# Shaping a nanobody against an NmrA family protein

Our target is an NmrA family NAD(P)-binding protein from Actinomycetes, with this sequence: MFTKYGVPTTFLRTTFYFDAFINGMPPARGEDGRLTISMPMADRLLSGIASEDIGRTAFAILKRGTEFIGETVSIAGDHLTGKEYAAGLSDVLGEEVVYQPPTWEDYRAFPFPLAIEFSNMFQFYAEDADRFTGDRDLAKVRALNPSLQSFATWLEAHKDELKSAQN

Our starting nanobody, numbered sequentially along its chain, is: QVQLQESGGGLVQAGGSLRLSCAASGTNSRFLVAGWYRQAPGKERELVAGIDRDEKYWYADSVKSRFTISRDNAKNTVYLQMNSLKPEDTAVYYCAAVPNDAVLALYWGQGTQVTVSS

Modelled complex:
């Protein structure tokens, strides 16, 4: 796909960043004392990617020359439910992490500056999850970027940072 | 909206040097990745040098040790220093880059001619 002025272009569409669990939205203690993640995804798959894999995949596209001109390349490293994200975090942190999604309306009402924007973003991901995951075929992305990290691989590589974010 | 503009091409004798520049407009973001390609007549466009966000470099074997890619983040500019030029380096040179904007896209420049005479 070209820009509106016909400049040769390849668009790179990302998704949720695993790195949010280190900064921005780390697991936090709920009232029952359990570490909790609260992405408002209901039971839908949330596509995610390590931020470092965005650059690696962009460089792989660059090394392919003109092959992707006029295309949109949609990327992810994994497709997981909120419970599966919580399970991965539980394994690496060595204690239970639970997934407790609010509704989108409740999330919008949270008293932080980007609550409305993030709720709208997660609602978009959740309502269109089949298309989002379908557009991001993990085998195709891994063929382009052989070092693409699954969530489990990324967790192991960043477990010290994840543990530090709890403190 | 984002546009890349190459400059610094021209005619040079074998053994000489040129420095190509690629400036981005329509964005204030640093490049996530950038590269220089060349295309000689009748040949496919090939990547000759690349650089990522972490200053990791890649060079084609045909230009290794002679070409150096670099960047100036304050100017949103990528450079290709070309030393010890050979007639086989004659080509149109294109830059391509992905600014680290909210919308990620690889853009290509229009190209600049480099001609190396014997």
């Amino acid at each position: 796909m070209f820009t509106k002025y016909g400049v040769p272009t390849t668009f790179l569409r990302t998704t949720f960043y695993f790195d949010a669990f280190i900064n921005g939205m780390p697991p936090a203690r709920g009232e029952d004392g359990r570490l909790t993640i609260s992405m408002p995804m209901a039971d839908r798959l949330l596509s995610g990617i390590a931020s470092e894999d965005i650059g690696r995949t962009a460089f792989a596209i660059l090394k392919r020359g003109t092959e992707f001109i006029g295309e949109t390349v949609s990327i992810a490293g994994d497709h997981l439910t909120g419970k599966e994200y919580a399970a991965g975090l539980s394994d690496v942190l060595g204690e239970e992490v639970v997934y407790q999604p609010p509704t989108w309306e409740d999330y919008r009402a949270f008293p932080f500056p980007l609550a409305i924007e993030f709720s709208n973003m997660f609602q978009f991901y959740a309502e269109d999850a089949d298309r989002f995951t379908g557009d991001r075929d993990l085998a195709k992305v891994r063929a382009l970027n052989p070092s693409l990290q699954s969530f489990a691989t990324w967790l192991e590589a960043h477990k010290d940072e994840l543990k530090s974010a709890q403190n | 909206q984002v546009q890349l503009q190459e400059s610094g091409g021209g005619l040079v004798q074998a053994g000489g040097s040129l420095r190509l520049s690629c400036a981005a407009s329509g964005t204030n973001s640093r490049f996530l990745v950038a590269g220089w390609y060349r295309q000689a007549p009748g040949k496919e466009r090939e990547l000759v040098a690349g650089i990522d966000r972490d200053e990791k470099y890649w060079y084609a074997d045909s230009v290794k040790s002679r070409f150096t890619i670099s960047r100036d983040n304050a100017k949103n500019t990528v450079y290709l220093q070309m030393n010890s030029l050979k007639p086989e380096d004659t080509a149109v040179y294109y830059c391509a880059a992905v600014p680290n904007d909210a919308v990620l896209a690889l853009y290509w420049g229009q190209g600049t001619q480099v001609t190396v005479s014997s």

All structures and binding changes here are computational predictions, with no measurement to confirm them.

## CDR1, CDR2 and the target's helical face

We begin with V33I, in the binder's CDR1. Probably, by prediction, it leaves the nanobody binding far less tightly than the starting design, which stays our reference, the best design so far. V33 rests against the target's A58, F59 and L62, and isoleucine meets the same residues. The contacts alone don't explain the drop, though the spot may be too snug for an extra methyl group.

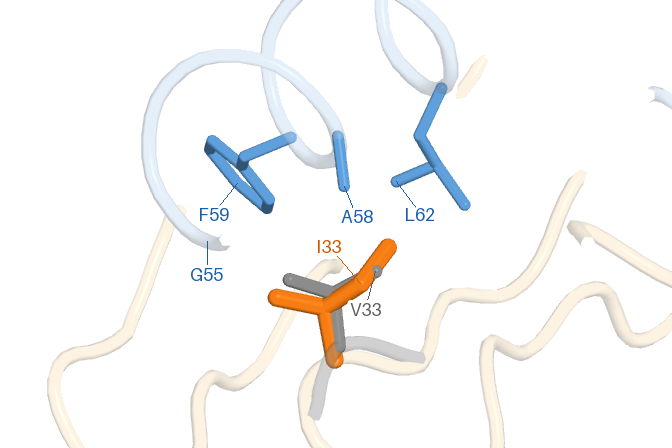
V33I beside target G55, A58, F59 and L62, with the old side chain gray, the new one orange and the target's residues blue. Dashes in these pictures mark polar contacts in a single prediction; the text follows the consensus of the predictions, so the two can differ.

Next we look at R53E, in CDR2. The predicted call is that it enhances binding, so this candidate becomes the reference. Neither arginine nor glutamate holds a lasting contact with the target in this comparison. Reversing the charge could help at longer range, but we have no direct interaction to point to.

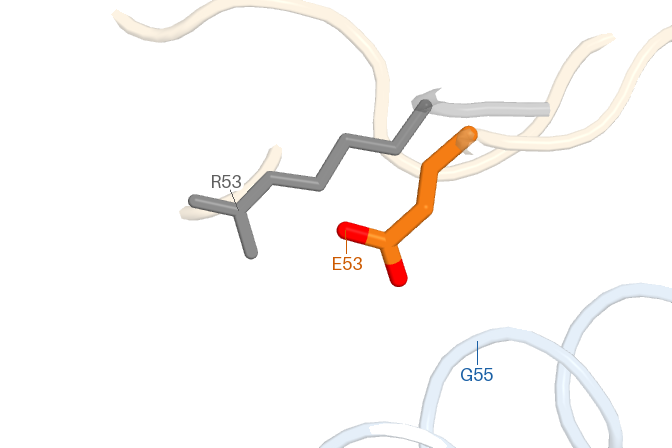
R53E shown with the target's G55.

Now take L32Y. It would seem to leave predicted affinity lower, and we keep leucine. The binder's L32, in CDR1, only grazes the target's I54, whereas tyrosine settles against it. So a fuller contact need not be a better one. Perhaps the bigger, more polar side chain fits less comfortably beside this helix.

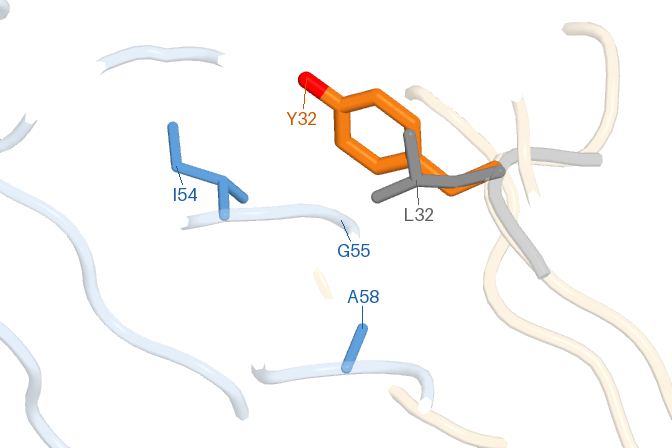
L32Y with target residues I54, G55 and A58.

When we assess W58F, in CDR2, the candidate is predicted to bind about as strongly as the reference, which stays unchanged. The binder's tryptophan lies against the target's F59 and K63, while the smaller phenylalanine just brushes F59. That suggests the extra reach of the larger ring contributes little on balance.

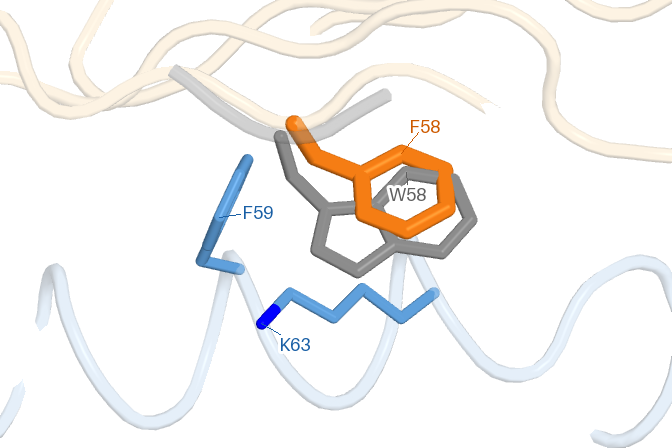
W58F alongside the target's F59 and K63.

For L32D, predicted affinity goes sharply down, and leucine stays. Where the binder's L32 lightly touches the target's I54, we cannot say what aspartate does, because this candidate has no reliable modelled placement. Taken with the tyrosine result, a reasonable inference is that this CDR1 position prefers a moderately sized, nonpolar side chain.

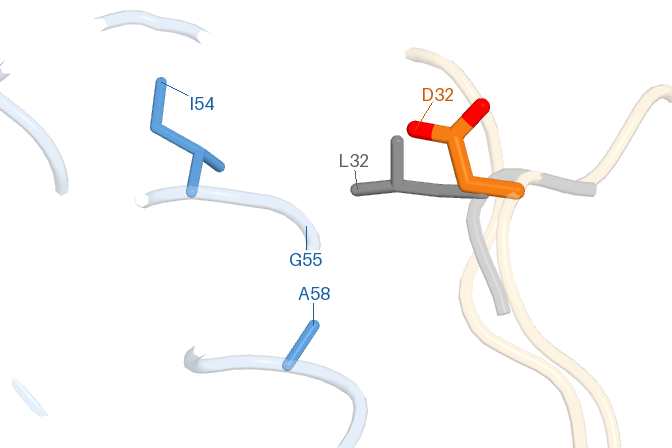
L32D with I54, G55 and A58 of the target.

Versus the reference, G35N is predicted to bind far worse, so we retain glycine. This CDR1 residue scarcely reaches the target's L62. Asparagine presses against it, but the binder's L47 loses that same leucine, and its W58 loses the target's K63. A polar side chain added beside a hydrophobic residue may be disturbing the fit of its neighbours.

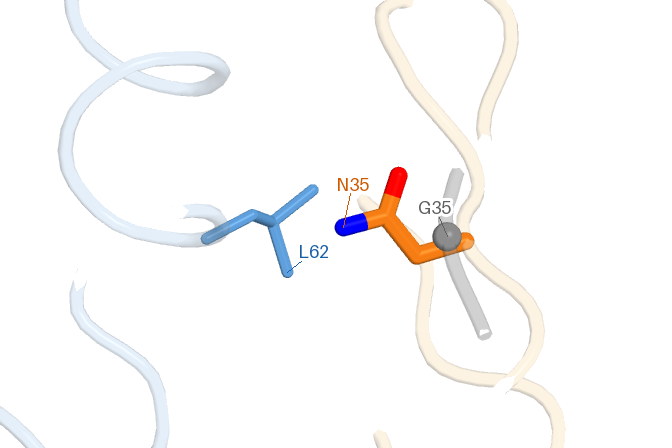
G35N next to the target's L62.

## CDR3, the target's strand and the edge of CDR1

Moving to CDR3, we try Y107E, which probably leaves the nanobody binding about as tightly, according to the prediction. Tyrosine sits against the target's T9, while glutamate forms a salt bridge with the target's K4. The binder's Q3 also gains a hydrogen bond and packing with target Y5, and its L106 gains packing with target T10. However, binder W108 loses both its backbone hydrogen bond and its packing with target P8. Gains and losses appear to cancel, and we keep tyrosine.

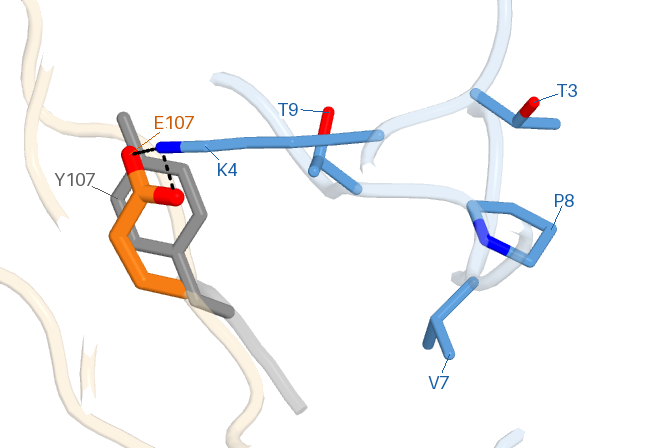
Y107E among target residues T3, K4, V7, P8 and T9.

Next door we look at L106S, and the predicted call is reduced binding. Both residues make a backbone hydrogen bond with the target's T10. Serine adds another hydrogen bond to that backbone, but gives up leucine's contact with target L62. Packing also disappears between binder Y37, L47 and Y107 and target G65, L62 and T9, respectively. The added bond seems a poor trade for that packing, so leucine stays.

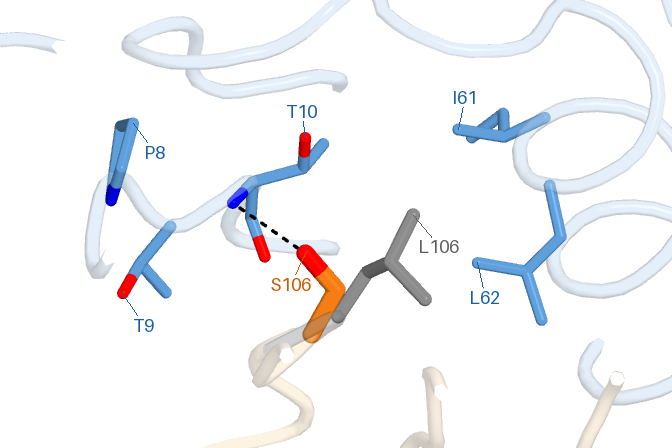
L106S with the target's P8, T9, T10, I61 and L62.

Back in CDR1, it would seem that R30G leaves predicted affinity higher. Neither residue makes a persistent contact with the target, and the only change elsewhere is that binder Y37 stops leaning on target L62. The contacts do not account for the gain, although glycine might let the loop adopt a more comfortable shape. Our reference now carries R30G and R53E.

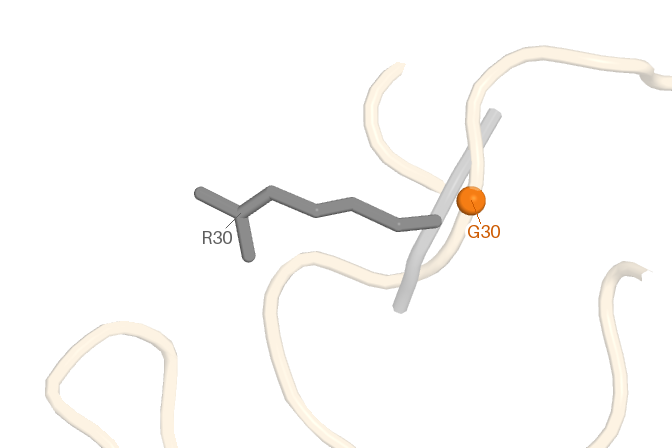
R30G, with no target residue near enough to be drawn.

When we assess A105D, in CDR3, the candidate is predicted to bind far less strongly than the reference. Alanine simply rests on the target's F11. Aspartate keeps that contact and adds, on the target, salt bridges to K4 and R13, packing with T9 and a hydrogen bond to the L12 backbone. Binder V33 and Y37 also pick up target L62, and binder L106 settles against target T10.

Against that, binder V103 loses target F11, binder L47 loses target L62, and binder Y37 loses its hydrogen bond to the target's G65 backbone. Stripping water from a charge beside an aromatic ring may cost more than the new bonds repay. We keep alanine.

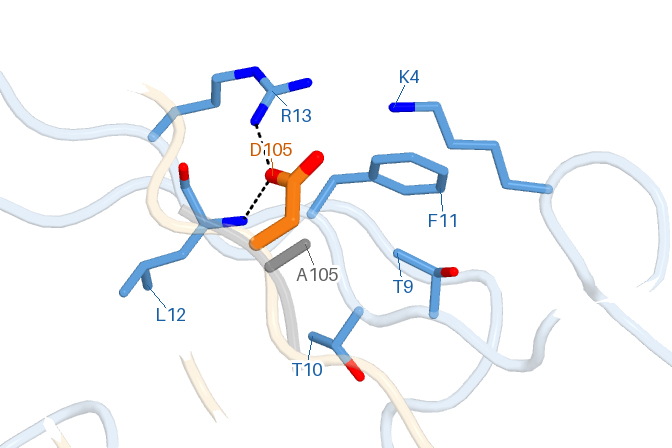
A105D with target residues K4, T9, T10, F11, L12 and R13.

## Around the target's F59, and across to CDR3

Now we have E55D and W58F together, both in CDR2. Predicted affinity goes up, and both join the reference. Binder position 55 has no stable target contact before or after. Its position 58 trades packing on target K63 for a glancing touch on F59. Meanwhile binder W108 gains target T66, and binder L47 loses target L62. W58F alone looks neutral on an earlier reference, but E55D is never tested alone, so the credit belongs to the pair, with no clear explanation from the contacts.

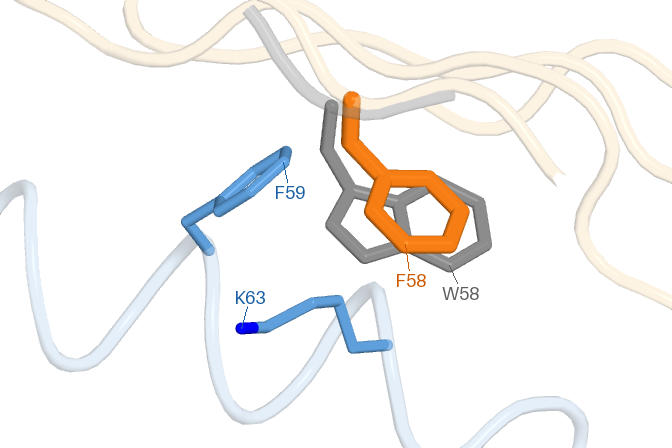
W58F shown with target residues F59 and K63.

Versus this reference, G50S is predicted to bind far worse, and we keep glycine. The binder's G50, in CDR2, hardly meets the target's F59, while serine sits directly against the ring. Glycine may be valuable here for the room it leaves, so that even a small side chain crowds the target.

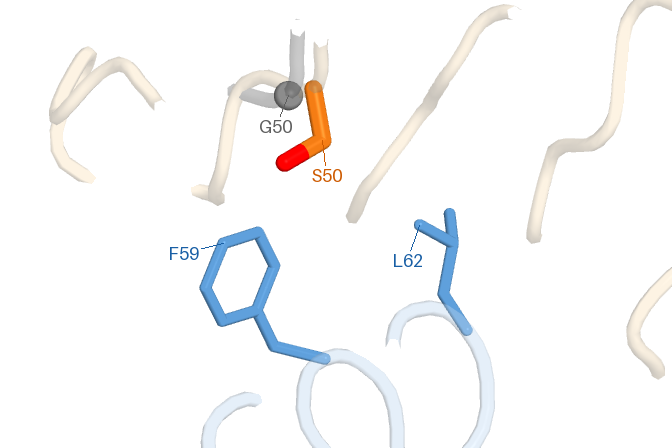
G50S beside the target's F59 and L62.

We then combine G50R in CDR2 with L106M in CDR3. The pair is expected to leave the nanobody binding far less tightly, and neither is kept. In the reference, G50 skims target F59, while L106 bonds to the backbone of target T10 and nestles against I61 and L62. The candidate gives no trustworthy bound structure to compare. A bulky, charged arginine could crowd F59, but we cannot separate its effect from methionine's.

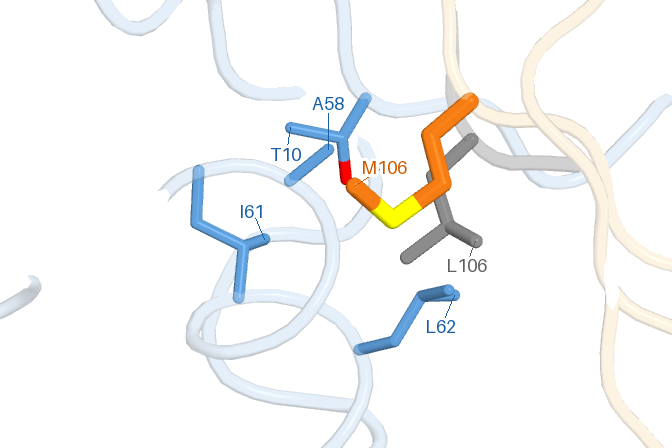
L106M with target residues T10, A58, I61 and L62.

Now we look at G50T, where the predicted call is greatly reduced binding. Threonine presses on the target's F59 and L62, where glycine only skims F59. Binder L32 and Y37 gain packing on target I54 and L62, but Y37 loses its hydrogen bond to target G65, and binder E53 and L106 lose target G55 and I61. The binder's K56 also comes near the target's R56, bringing positive charges together. This again suggests that bulk at position 50 shifts the fit, and glycine stays.

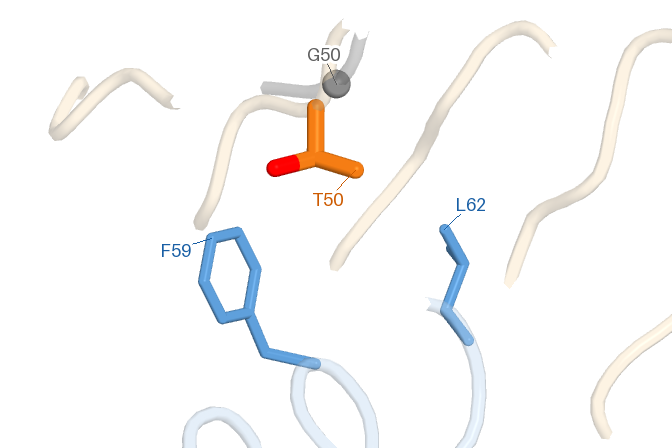
G50T with F59 and L62 of the target.

It would seem that D52V, also in CDR2, leaves predicted affinity about where it was. Aspartate and valine both lie against the target's F59. Binder L32, V33 and L47 gain target I54, G55 and L62, respectively, while binder E53 and W108 lose target G55 and T66. A nonpolar partner for the ring brings no evident advantage, and the reference stands.

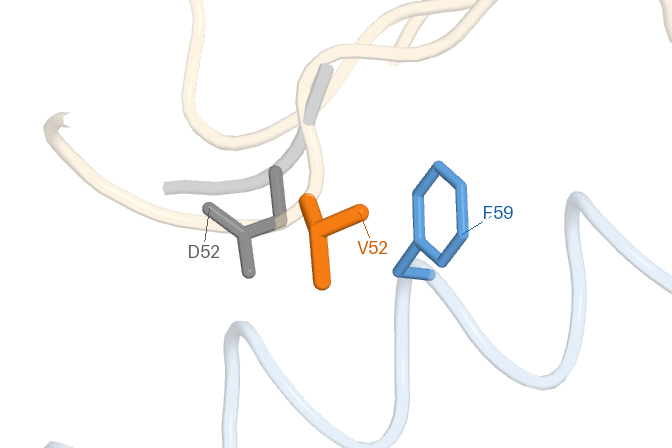
D52V next to the target's F59.

When we assess D52F in CDR2 together with Y107L in CDR3, the candidate is predicted to bind far less strongly. Binder position 52 still meets target F59, and position 107 still meets target V7 and T9. At target G55, the binder's V33 takes over from its E53. Such similar contacts leave the drop unexplained. Either mutation or both could be responsible, and we carry neither forward.

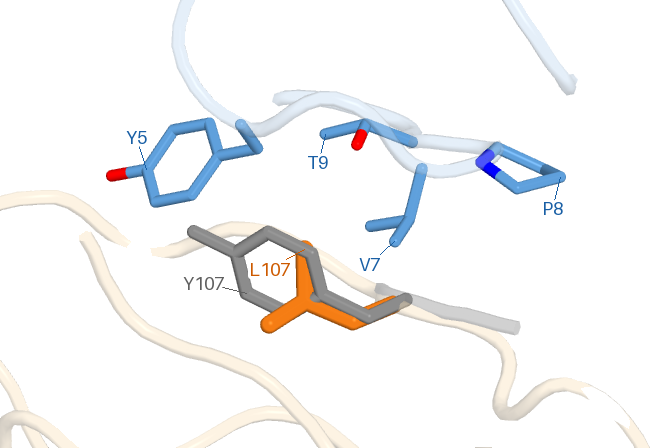
Y107L among the target's Y5, V7, P8 and T9.

For D52M, predicted affinity is essentially flat, so aspartate stays. Methionine contacts the target's F59 as aspartate does. The binder's F58 also closes onto F59, and its L47 and A96 gain target L62. As with valine, this position seems to tolerate a hydrophobic side chain without rewarding it.

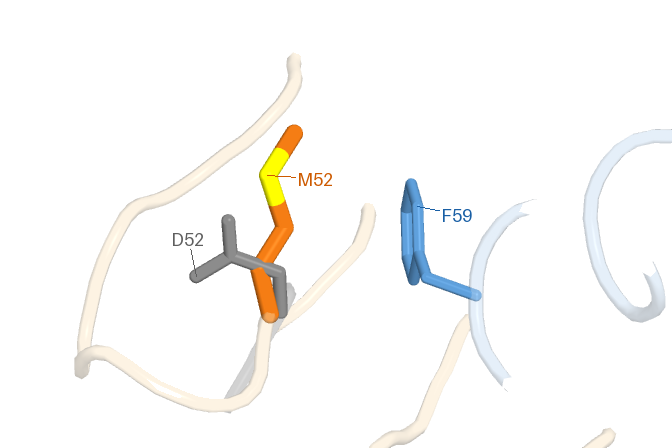
D52M shown with target residue F59.

## The whole interface

The best design overall carries R30G, R53E, E55D and W58F, and is predicted to bind far better than the start, with a confidently modelled interface. Its sequence is: QVQLQESGGGLVQAGGSLRLSCAASGTNSGFLVAGWYRQAPGKERELVAGIDEDDKYFYADSVKSRFTISRDNAKNTVYLQMNSLKPEDTAVYYCAAVPNDAVLALYWGQGTQVTVSS

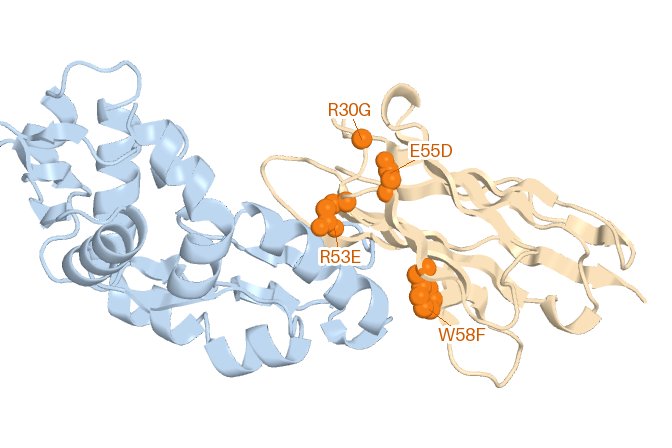
The final complex, with the target pale blue, the binder pale orange and the side chains that differ from the start as orange spheres.

So what does this target want? The predictions favor a binder that pairs with its strand and covers the neighbouring helix. Along the strand, binder L104, L106 and W108 make backbone hydrogen bonds with target L12, T10 and P8, while binder V103 and A105 rest on target F11. Small, nonpolar alanine is favored over aspartate at 105, and leucine over serine at 106, where it reaches the target's I61 and L62.

On the helical face, the predictions favor a binder with leucine at 32, valine at 33 against target A58 and F59, and glycine at 35 and 50, apparently to leave room for target L62 and F59. The framework contributes too, with binder Y37 bonding to the backbone of target L62, K63 and G65, and binder R45 and L47 meeting target T66 and K63.

Around that core, the favored binder has glycine at 30, glutamate at 53, which ends up against target G55, and D55 paired with F58. It tolerates valine or methionine at 52 and glutamate at 107. The predictions steer us away from added bulk at binder positions 32, 33, 35 and 50, from aspartate at 32 or 105, and from assuming that an extra hydrogen bond or salt bridge means tighter binding.